# Varying the side chains of a minibinder against YceD

The target is the large ribosomal RNA subunit accumulation protein YceD from Gammaproteobacteria: MAIGQLPKTFDPRKLARQGRQYQGSLVLSQFDRLVGSLVDDKGEVQVDLSFSLSEDNRVVLEGHVEAELSMICQRCLEVAKLPVRADLHLMGVLTDEQAKALPENFEPLMFGDEPVELLPILEEELILALPLVAYHPPEDCSAQRYYTTESEDEAQAAAVEAEKERKNSNPFSVLAKLKTDTTIQES

The starting design is a 66-residue minibinder: GIEISISIQRRRRRGRSIVEANANVRLERRGRVVELDIQLRRRGVTEREALAAVILQILRFIRRHQ

Backbone model:
Amino acid sequence: MAIGQLPKTFDPRKLARQGRQYQGSLVLSQFDRLVGSLVDDKGEVQVDLSFSLSEDNRVVLEGHVEAELSMICQRCLEVAKLPVRADLHLMGVLTDEQAKALPENFEPLMFGDEPVELLPILEEELILALPLVAYHPPEDCSAQRYYTTESEDEAQAAAVEAEKERKNSNPFSVLAKLKTDTTIQES
Amino acid sequence: GIEISISIQRRRRRGRSIVEANANVRLERRGRVVELDIQLRRRGVTEREALAAVILQILRFIRRHQ
Repeated sequence: MAIGQLPKTFDPRKLARQGRQYQGSLVLSQFDRLVGSLVDDKGEVQVDLSFSLSEDNRVVLEGHVEAELSMICQRCLEVAKLPVRADLHLMGVLTDEQAKALPENFEPLMFGDEPVELLPILEEELILALPLVAYHPPEDCSAQRYYTTESEDEAQAAAVEAEKERKNSNPFSVLAKLKTDTTIQES
Repeated sequence: GIEISISIQRRRRRGRSIVEANANVRLERRGRVVELDIQLRRRGVTEREALAAVILQILRFIRRHQ
């Protein structure tokens, strides 16, 4: 199967019937929602996509997106360039009922008669794959002088306590239970 | 004073879930107001993990502006 250049928009049914494969890159600065979480917008996003039909003749879009993304390390507060990879497993659906019935490892790809835009799909997958908290690898981090384990311990303890208080999730109450050197003031 | 709001929601589908967390912190000191907005969506994490991450960001924000 010949590998084509990345389409900007596409007809999922047509590409799946043709068994199309695509490989290429996109400029990171085009990902407006994603770059809002980043230090800068320099670089490219690498993309590999494969369209096919399932045994039930549903559109299947599989592949991956990868990028090196610049985020602030939450230990040393300096920039960390972190590799992020998202694997795509999308199956075409026409209705909400079909979306609810998808196989476990598939996410719905909703489409109608209009061409589907590729970039928002890839962007959402990258956003979902971002680390919750960005850290340098330990060997690359200069954190020893500015890192405090107290904040991480306090945050984790507060989250555990909030989980136990299932009936009333008062965010202010959770933070008020942090009896630490952290100054939290109420008006 | 400090005003904090946090909401965390899970959307579940068989074996995979997406956690959505939103938080706003408004810190007023000496007549100045600074604000932190946190919006995150992640796959493959628990509500506890997401809450811990949000609280960590809040604690560091508050300490930076003491």

The binder has three strands and a helix. Its helix lies against the target helix spanning S151 to E163. Its third strand and the following loop meet a largely hydrophobic target stretch from L128 to L132, with salt bridges to nearby E124 and E125. Its first strand touches target L175 and I184.

All structures and outcomes here are computed predictions, judged at the interface, and none is measured. Each trial makes one change to the running best, which is initially the starting design.

## The middle of the binder helix

Trial 1 is A52F. The small binder alanine only grazes target A155, Q156 and A159. The predicted consequence is strengthened binding, and A52F enters the running best. The phenylalanine packs against target V133, E152, A155 and Q156, while the pose shifts and binder E47 gains a salt bridge to target R166. In this design, the ring probably helps by spanning a gap that alanine leaves open, though the shift may also contribute.

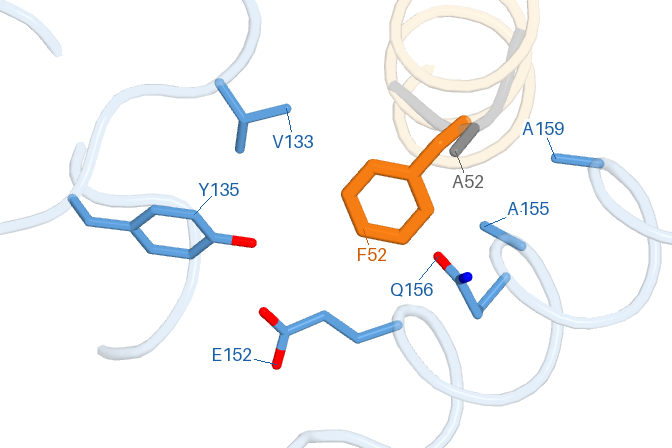
A52F beside target V133, E152, A155 and Q156, with the old side chain gray, the new one orange and target residues blue. The close-ups each come from a single predicted structure, whose polar contacts are dashed; only those that persist from model to model count as bonds in the text.

Trial 2 is L59I, at a binder leucine resting on target E154 and A155. With L59I, the binder likely ranks far below the running best, so leucine stays. The isoleucine meets target A158 and V174 instead. The pose moves, costing binder E47 its salt bridge and binder R48 its packing on target V160 and E163. Isoleucine branches close to the backbone, which may keep the helix from settling as before.

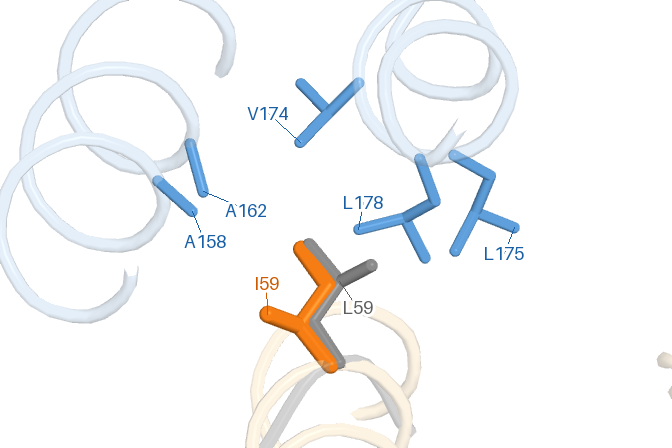
L59I near target A158 and V174, with the old binder laid onto the new pose.

Trial 3 is F52V, replacing the ring that touches target V133, E152, A155 and Q156. F52V leaves the design a weaker predicted binder and is dropped. Valine reaches only A155 and Q156, and the shifted pose lacks the salt bridge from binder E47. A short, branched side chain seems a poor substitute for the ring here.

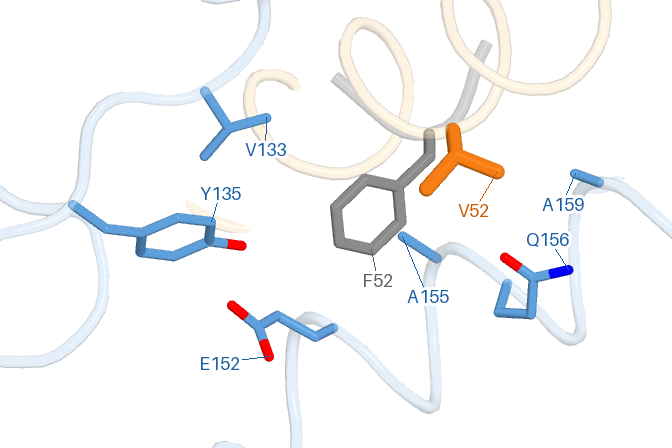
F52V among target V133, E152, A155 and Q156.

## The binder strands

Trial 4 is R41V. This third-strand arginine forms a salt bridge with target E124 and packs on L128, but also sits near the like charge of target R33. The predicted consequence is weakened binding, so arginine remains. Valine hardly reaches target I127 and L128. The salt bridge and long side chain are probably worth more than relief from the nearby positive charge.

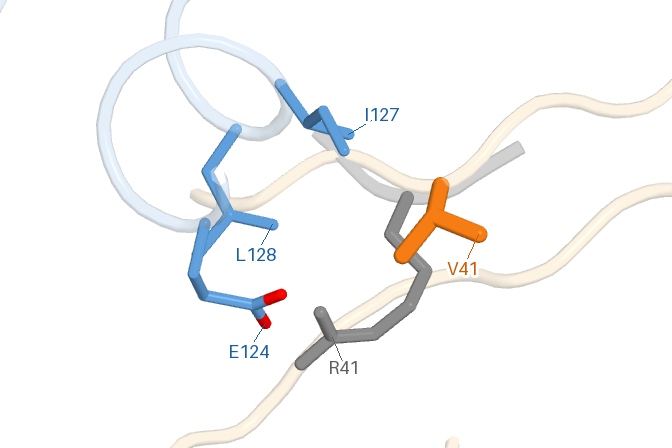
R41V beside target E124, I127 and L128.

Trial 5 is Q9I, at a first-strand glutamine with no lasting target contact. With Q9I, the binder likely ranks below the running best, and the change is discarded. Isoleucine makes no lasting contact either, but the pose shifts. Binder I2 and I4 gain backbone hydrogen bonds to target D181 and T183, while binder E47 and R48 lose contacts. Any effect therefore seems indirect, through the placement of the whole binder.

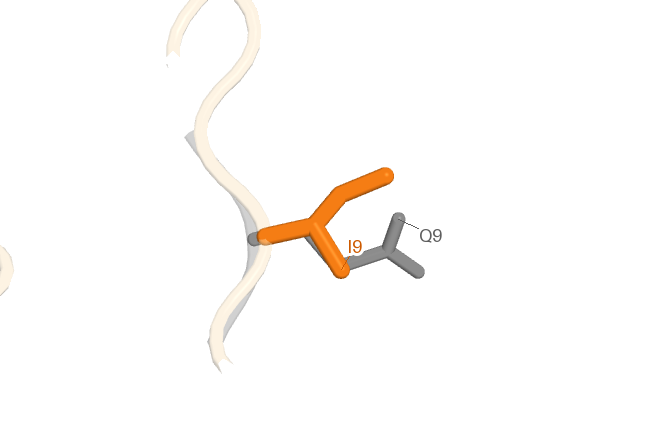
Q9I, with the old binder laid onto the new pose and no target residue close enough to draw.

## Where the two helices meet

Trial 6 is L56I. The binder leucine lies against target S151, E152 and A155. L56I leaves the design a weaker predicted binder and is not kept. Isoleucine retains those partners and adds target V133, so the contacts do not explain the loss. Its lower preference for helices is one possible cause.

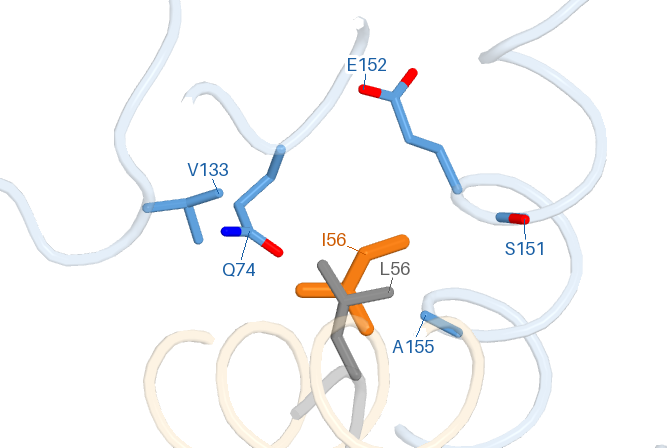
L56I among target V133, S151, E152 and A155.

Trial 7 is L56Y, at the same leucine on target S151, E152 and A155. The predicted consequence is weakened binding, and leucine again stays. Tyrosine keeps these partners, adds target Q74 and V133, and hydrogen bonds to the Q74 backbone, while binder R60 loses its packing on Q74. Both replacements touch more of the target than leucine does, which suggests that shape matters more here than reach.

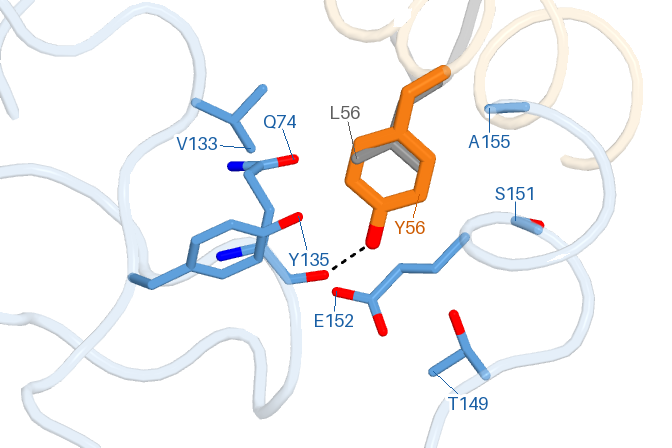
L56Y among target Q74, V133, S151, E152 and A155.

## The first strand and the approach to the helix

Trial 8 is Q9W, returning to the binder glutamine that has no steady partner. With Q9W, the binder likely ranks far below the running best, which stays as it is. Tryptophan only brushes target S187. As with Q9I, the pose shifts and the first strand gains backbone bonds at the expense of helix contacts, here including binder L51 on target A159. Hydrophobic residues at this position seem to encourage a less favorable placement.

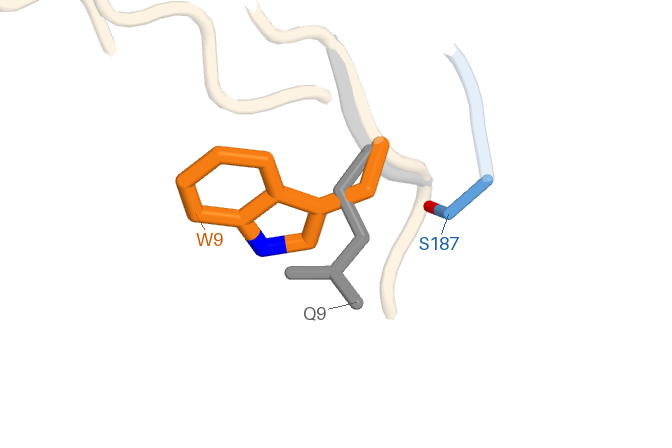
Q9W near target S187, with the old binder laid onto the new pose.

Trial 9 is V45P. This binder valine, in the loop before the helix, packs on target L132. V45P leaves the design a far weaker predicted binder and is set aside. No reliable pose emerges, so there are no new contacts to read. Proline restricts the backbone and lacks an amide hydrogen, and either property could disturb this loop.

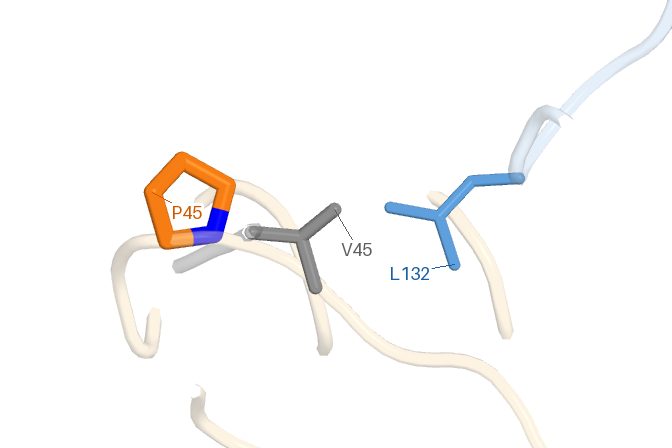
V45P near target L132, with the variant laid onto the earlier design's pose.

Trial 10 is R42K. The binder arginine hydrogen bonds to the backbone of target L130 and packs on L130 and L132. The predicted consequence is strengthened binding, and R42K joins A52F in the running best. Lysine bonds to the backbones of both target L128 and L130 and packs on L128. Its compact charged tip may suit these backbone carbonyls better than arginine's broad, flat one.

The pose also shifts, so the gain may not be purely local. Binder I4 pairs with the backbone of target T183, and binder R14 gains a salt bridge to target D96 and packing on M110. Binder R43 loses its backbone bond to target L128, and binder R63 its hydrogen bond to target S151.

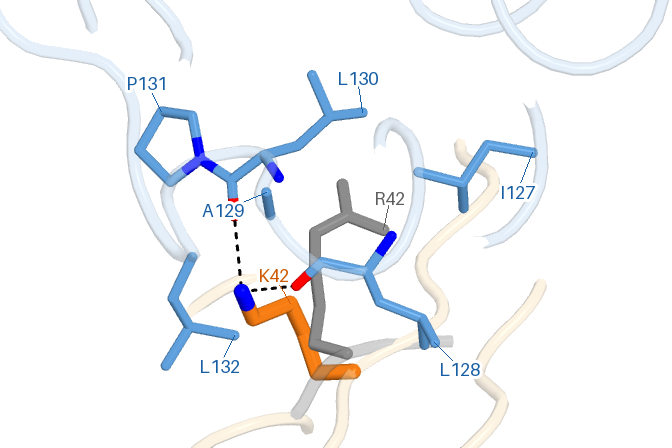
R42K beside target L128, L130 and L132.

## Polar contacts and the binder's tail

Trial 11 is R60Q. This arginine on the binder helix hydrogen bonds to target S151 and the backbone of Q74, and packs on Q74, L77 and S151. With R60Q, the binder likely ranks above the running best, and the change is carried forward. Glutamine preserves both hydrogen bonds and the packing on L77 and S151. No added contact accounts for the gain, but a shorter, neutral donor may make the same bonds at less cost, with target R75 nearby.

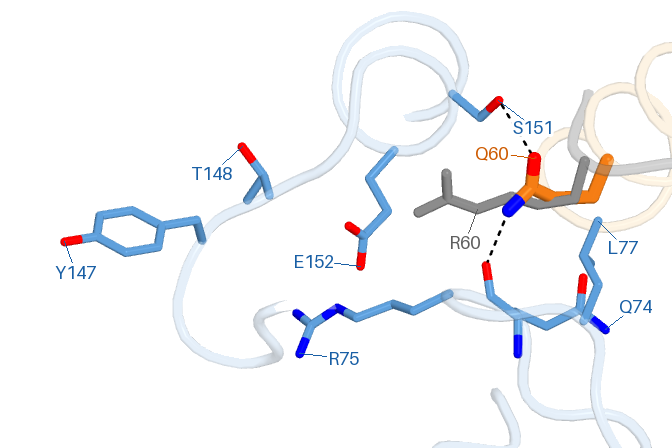
R60Q among target Q74, R75, L77 and S151.

Trial 12 is R43L. The binder's loop arginine forms salt bridges with target E107 and E125 and packs on E107 and L128. R43L leaves the design a weaker predicted binder, so arginine is retained. Leucine keeps only the L128 contact. Binder R16 picks up a salt bridge to target E125, but binder R14 loses its bridge to target D96. This acidic patch appears to favor a side chain that offers positive charge as well as packing.

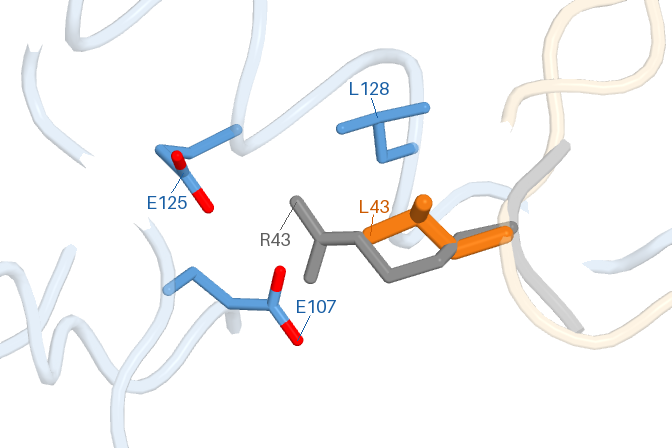
R43L beside target E107, E125 and L128.

Trial 13 is Q66A, at the binder's last residue, which just skims target K179. The predicted consequence is roughly preserved binding, and the running best keeps its glutamine. Alanine has no steady target contact. The original touch probably contributes little.

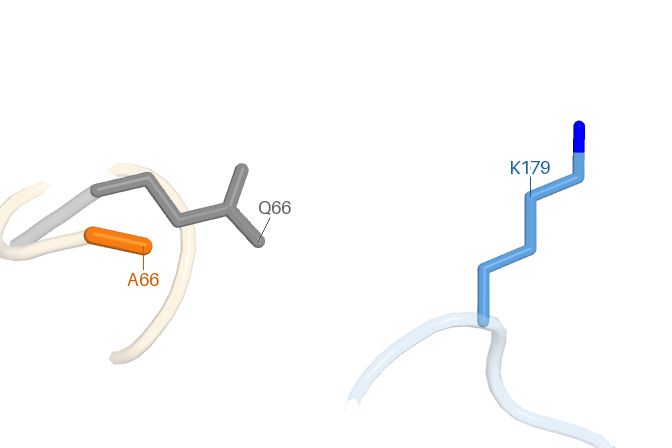
Q66A near target K179.

Trial 14 is Q60E. The binder glutamine hydrogen bonds to target S151 and the Q74 backbone, and packs on L77 and S151. With Q60E, the binder likely ranks far below the running best, so glutamine stays. Glutamate keeps only the L77 contact, and binder Q57 loses its packing on target Q74. Although nearly the same shape as glutamine, charged glutamate cannot donate a hydrogen bond to a backbone carbonyl. Arginine and glutamine both can, which points to a need for a donor here.

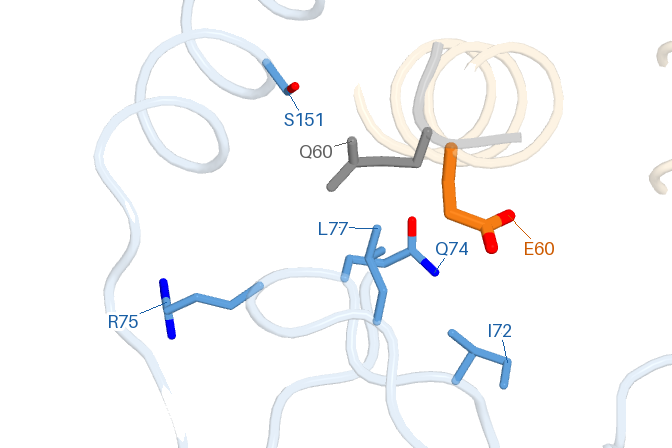
Q60E among target Q74, L77 and S151.

## The second strand and the length of the helix

Trial 15 is L27I, at a second-strand leucine with no regular target contact. L27I leaves the design about an equally good binder in the prediction and is not adopted. Isoleucine also stays clear of the target. A similar hydrophobic residue that suits strands probably alters little at this site.

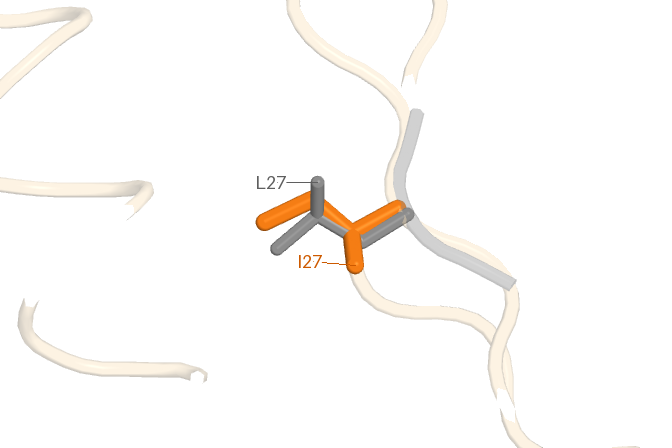
L27I, with no target residue close enough to draw.

Trial 16 is R63K. In the running best, this binder arginine makes only glancing contact with target S151. The predicted consequence is essentially preserved binding, and R63 remains. Lysine keeps the positive charge and forms a hydrogen bond to S151. That bond may add little because water competes well for polar groups at the edge of an interface.

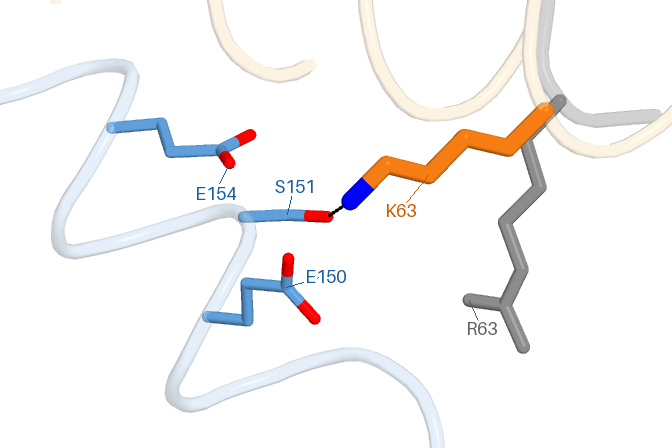
R63K near target E150, S151 and E154.

Trial 17 is L51I, at a binder leucine packed on target A159. With L51I, the binder likely ranks alongside the running best, which is unchanged. Isoleucine keeps A159 and adds target P171 and F172. However, binder I55 loses target A158, and binder L59 loses target E154 and A155. The gains and losses plausibly cancel.

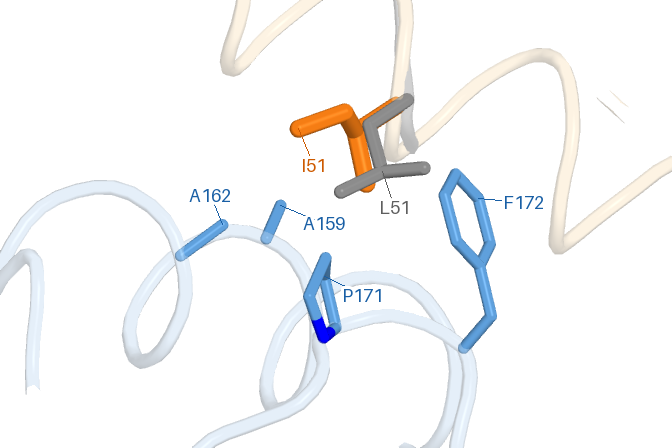
L51I beside target A159, P171 and F172.

Trial 18 is F52A, restoring the original residue in place of the ring on target V133, E152, A155 and Q156. F52A leaves the design about an equally good predicted binder, and phenylalanine is kept. Alanine again only grazes target A155, Q156 and A159, and binder V45 loses its packing on target L132. The contacts do not explain why this costs so little. With K42 and Q60 present, the pose may depend less on the ring, so the value of an early change is worth rechecking after later ones.

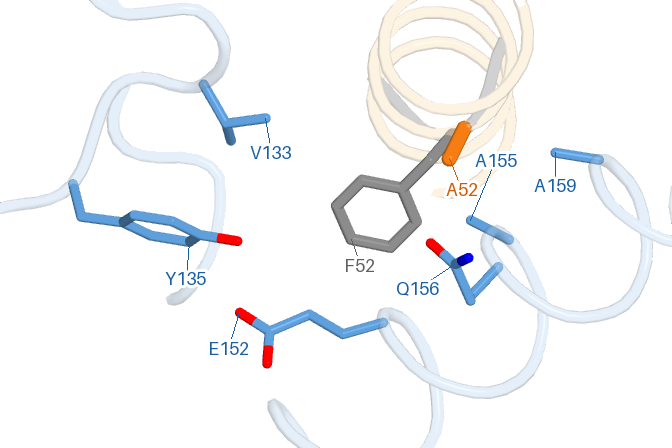
F52A among target V133, E152, A155, Q156 and A159.

## The whole interface

The overall best carries R42K+A52F+R60Q: GIEISISIQRRRRRGRSIVEANANVRLERRGRVVELDIQLRKRGVTEREALFAVILQILQFIRRHQ

It is predicted to bind far better than the starting design, and its modelled interface is confident.

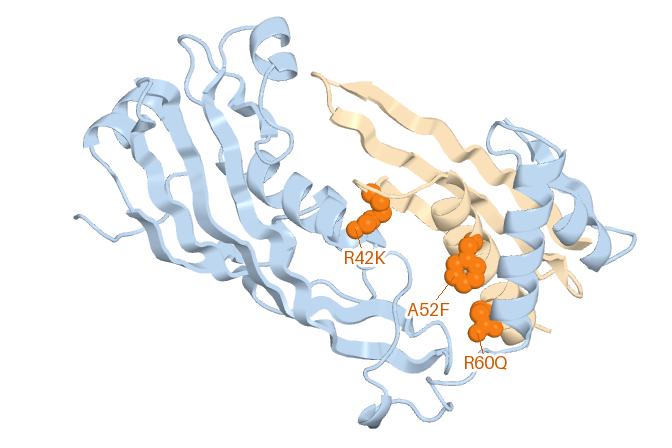
The final complex, with the target pale blue, the binder pale orange and the side chains that differ from the start as orange spheres.

The predictions favor hydrogen bond donors of suitable size facing the target's exposed backbone: lysine at binder position 42 for target L128 and L130, and glutamine at 60 for target Q74 and the neighboring S151. They also favor arginines at binder 41 and 43, facing target E124, E107 and E125. In the final model, binder R14, R16 and R48 add salt bridges to target D96, E107 and E163, and the first strand pairs with target T183 and Q185, though these contacts are not tested directly.

Against the target helix, the predictions favor leucine at binder 56 and 59. Phenylalanine at 52 helps the starting design and outperforms valine, but alanine does about as well once K42 and Q60 are present. Binder V45 stays on target L132, while positions 27, 51, 63 and 66 tolerate the replacements tried.

The changes to avoid, according to these predictions, are glutamate at binder 60, proline at 45, isoleucine at 56 or 59, tyrosine at 56, and the hydrophobic replacements tried at 9, 41 and 43. Extra contacts alone are a poor guide on this target, since a change can add them and still lower predicted binding.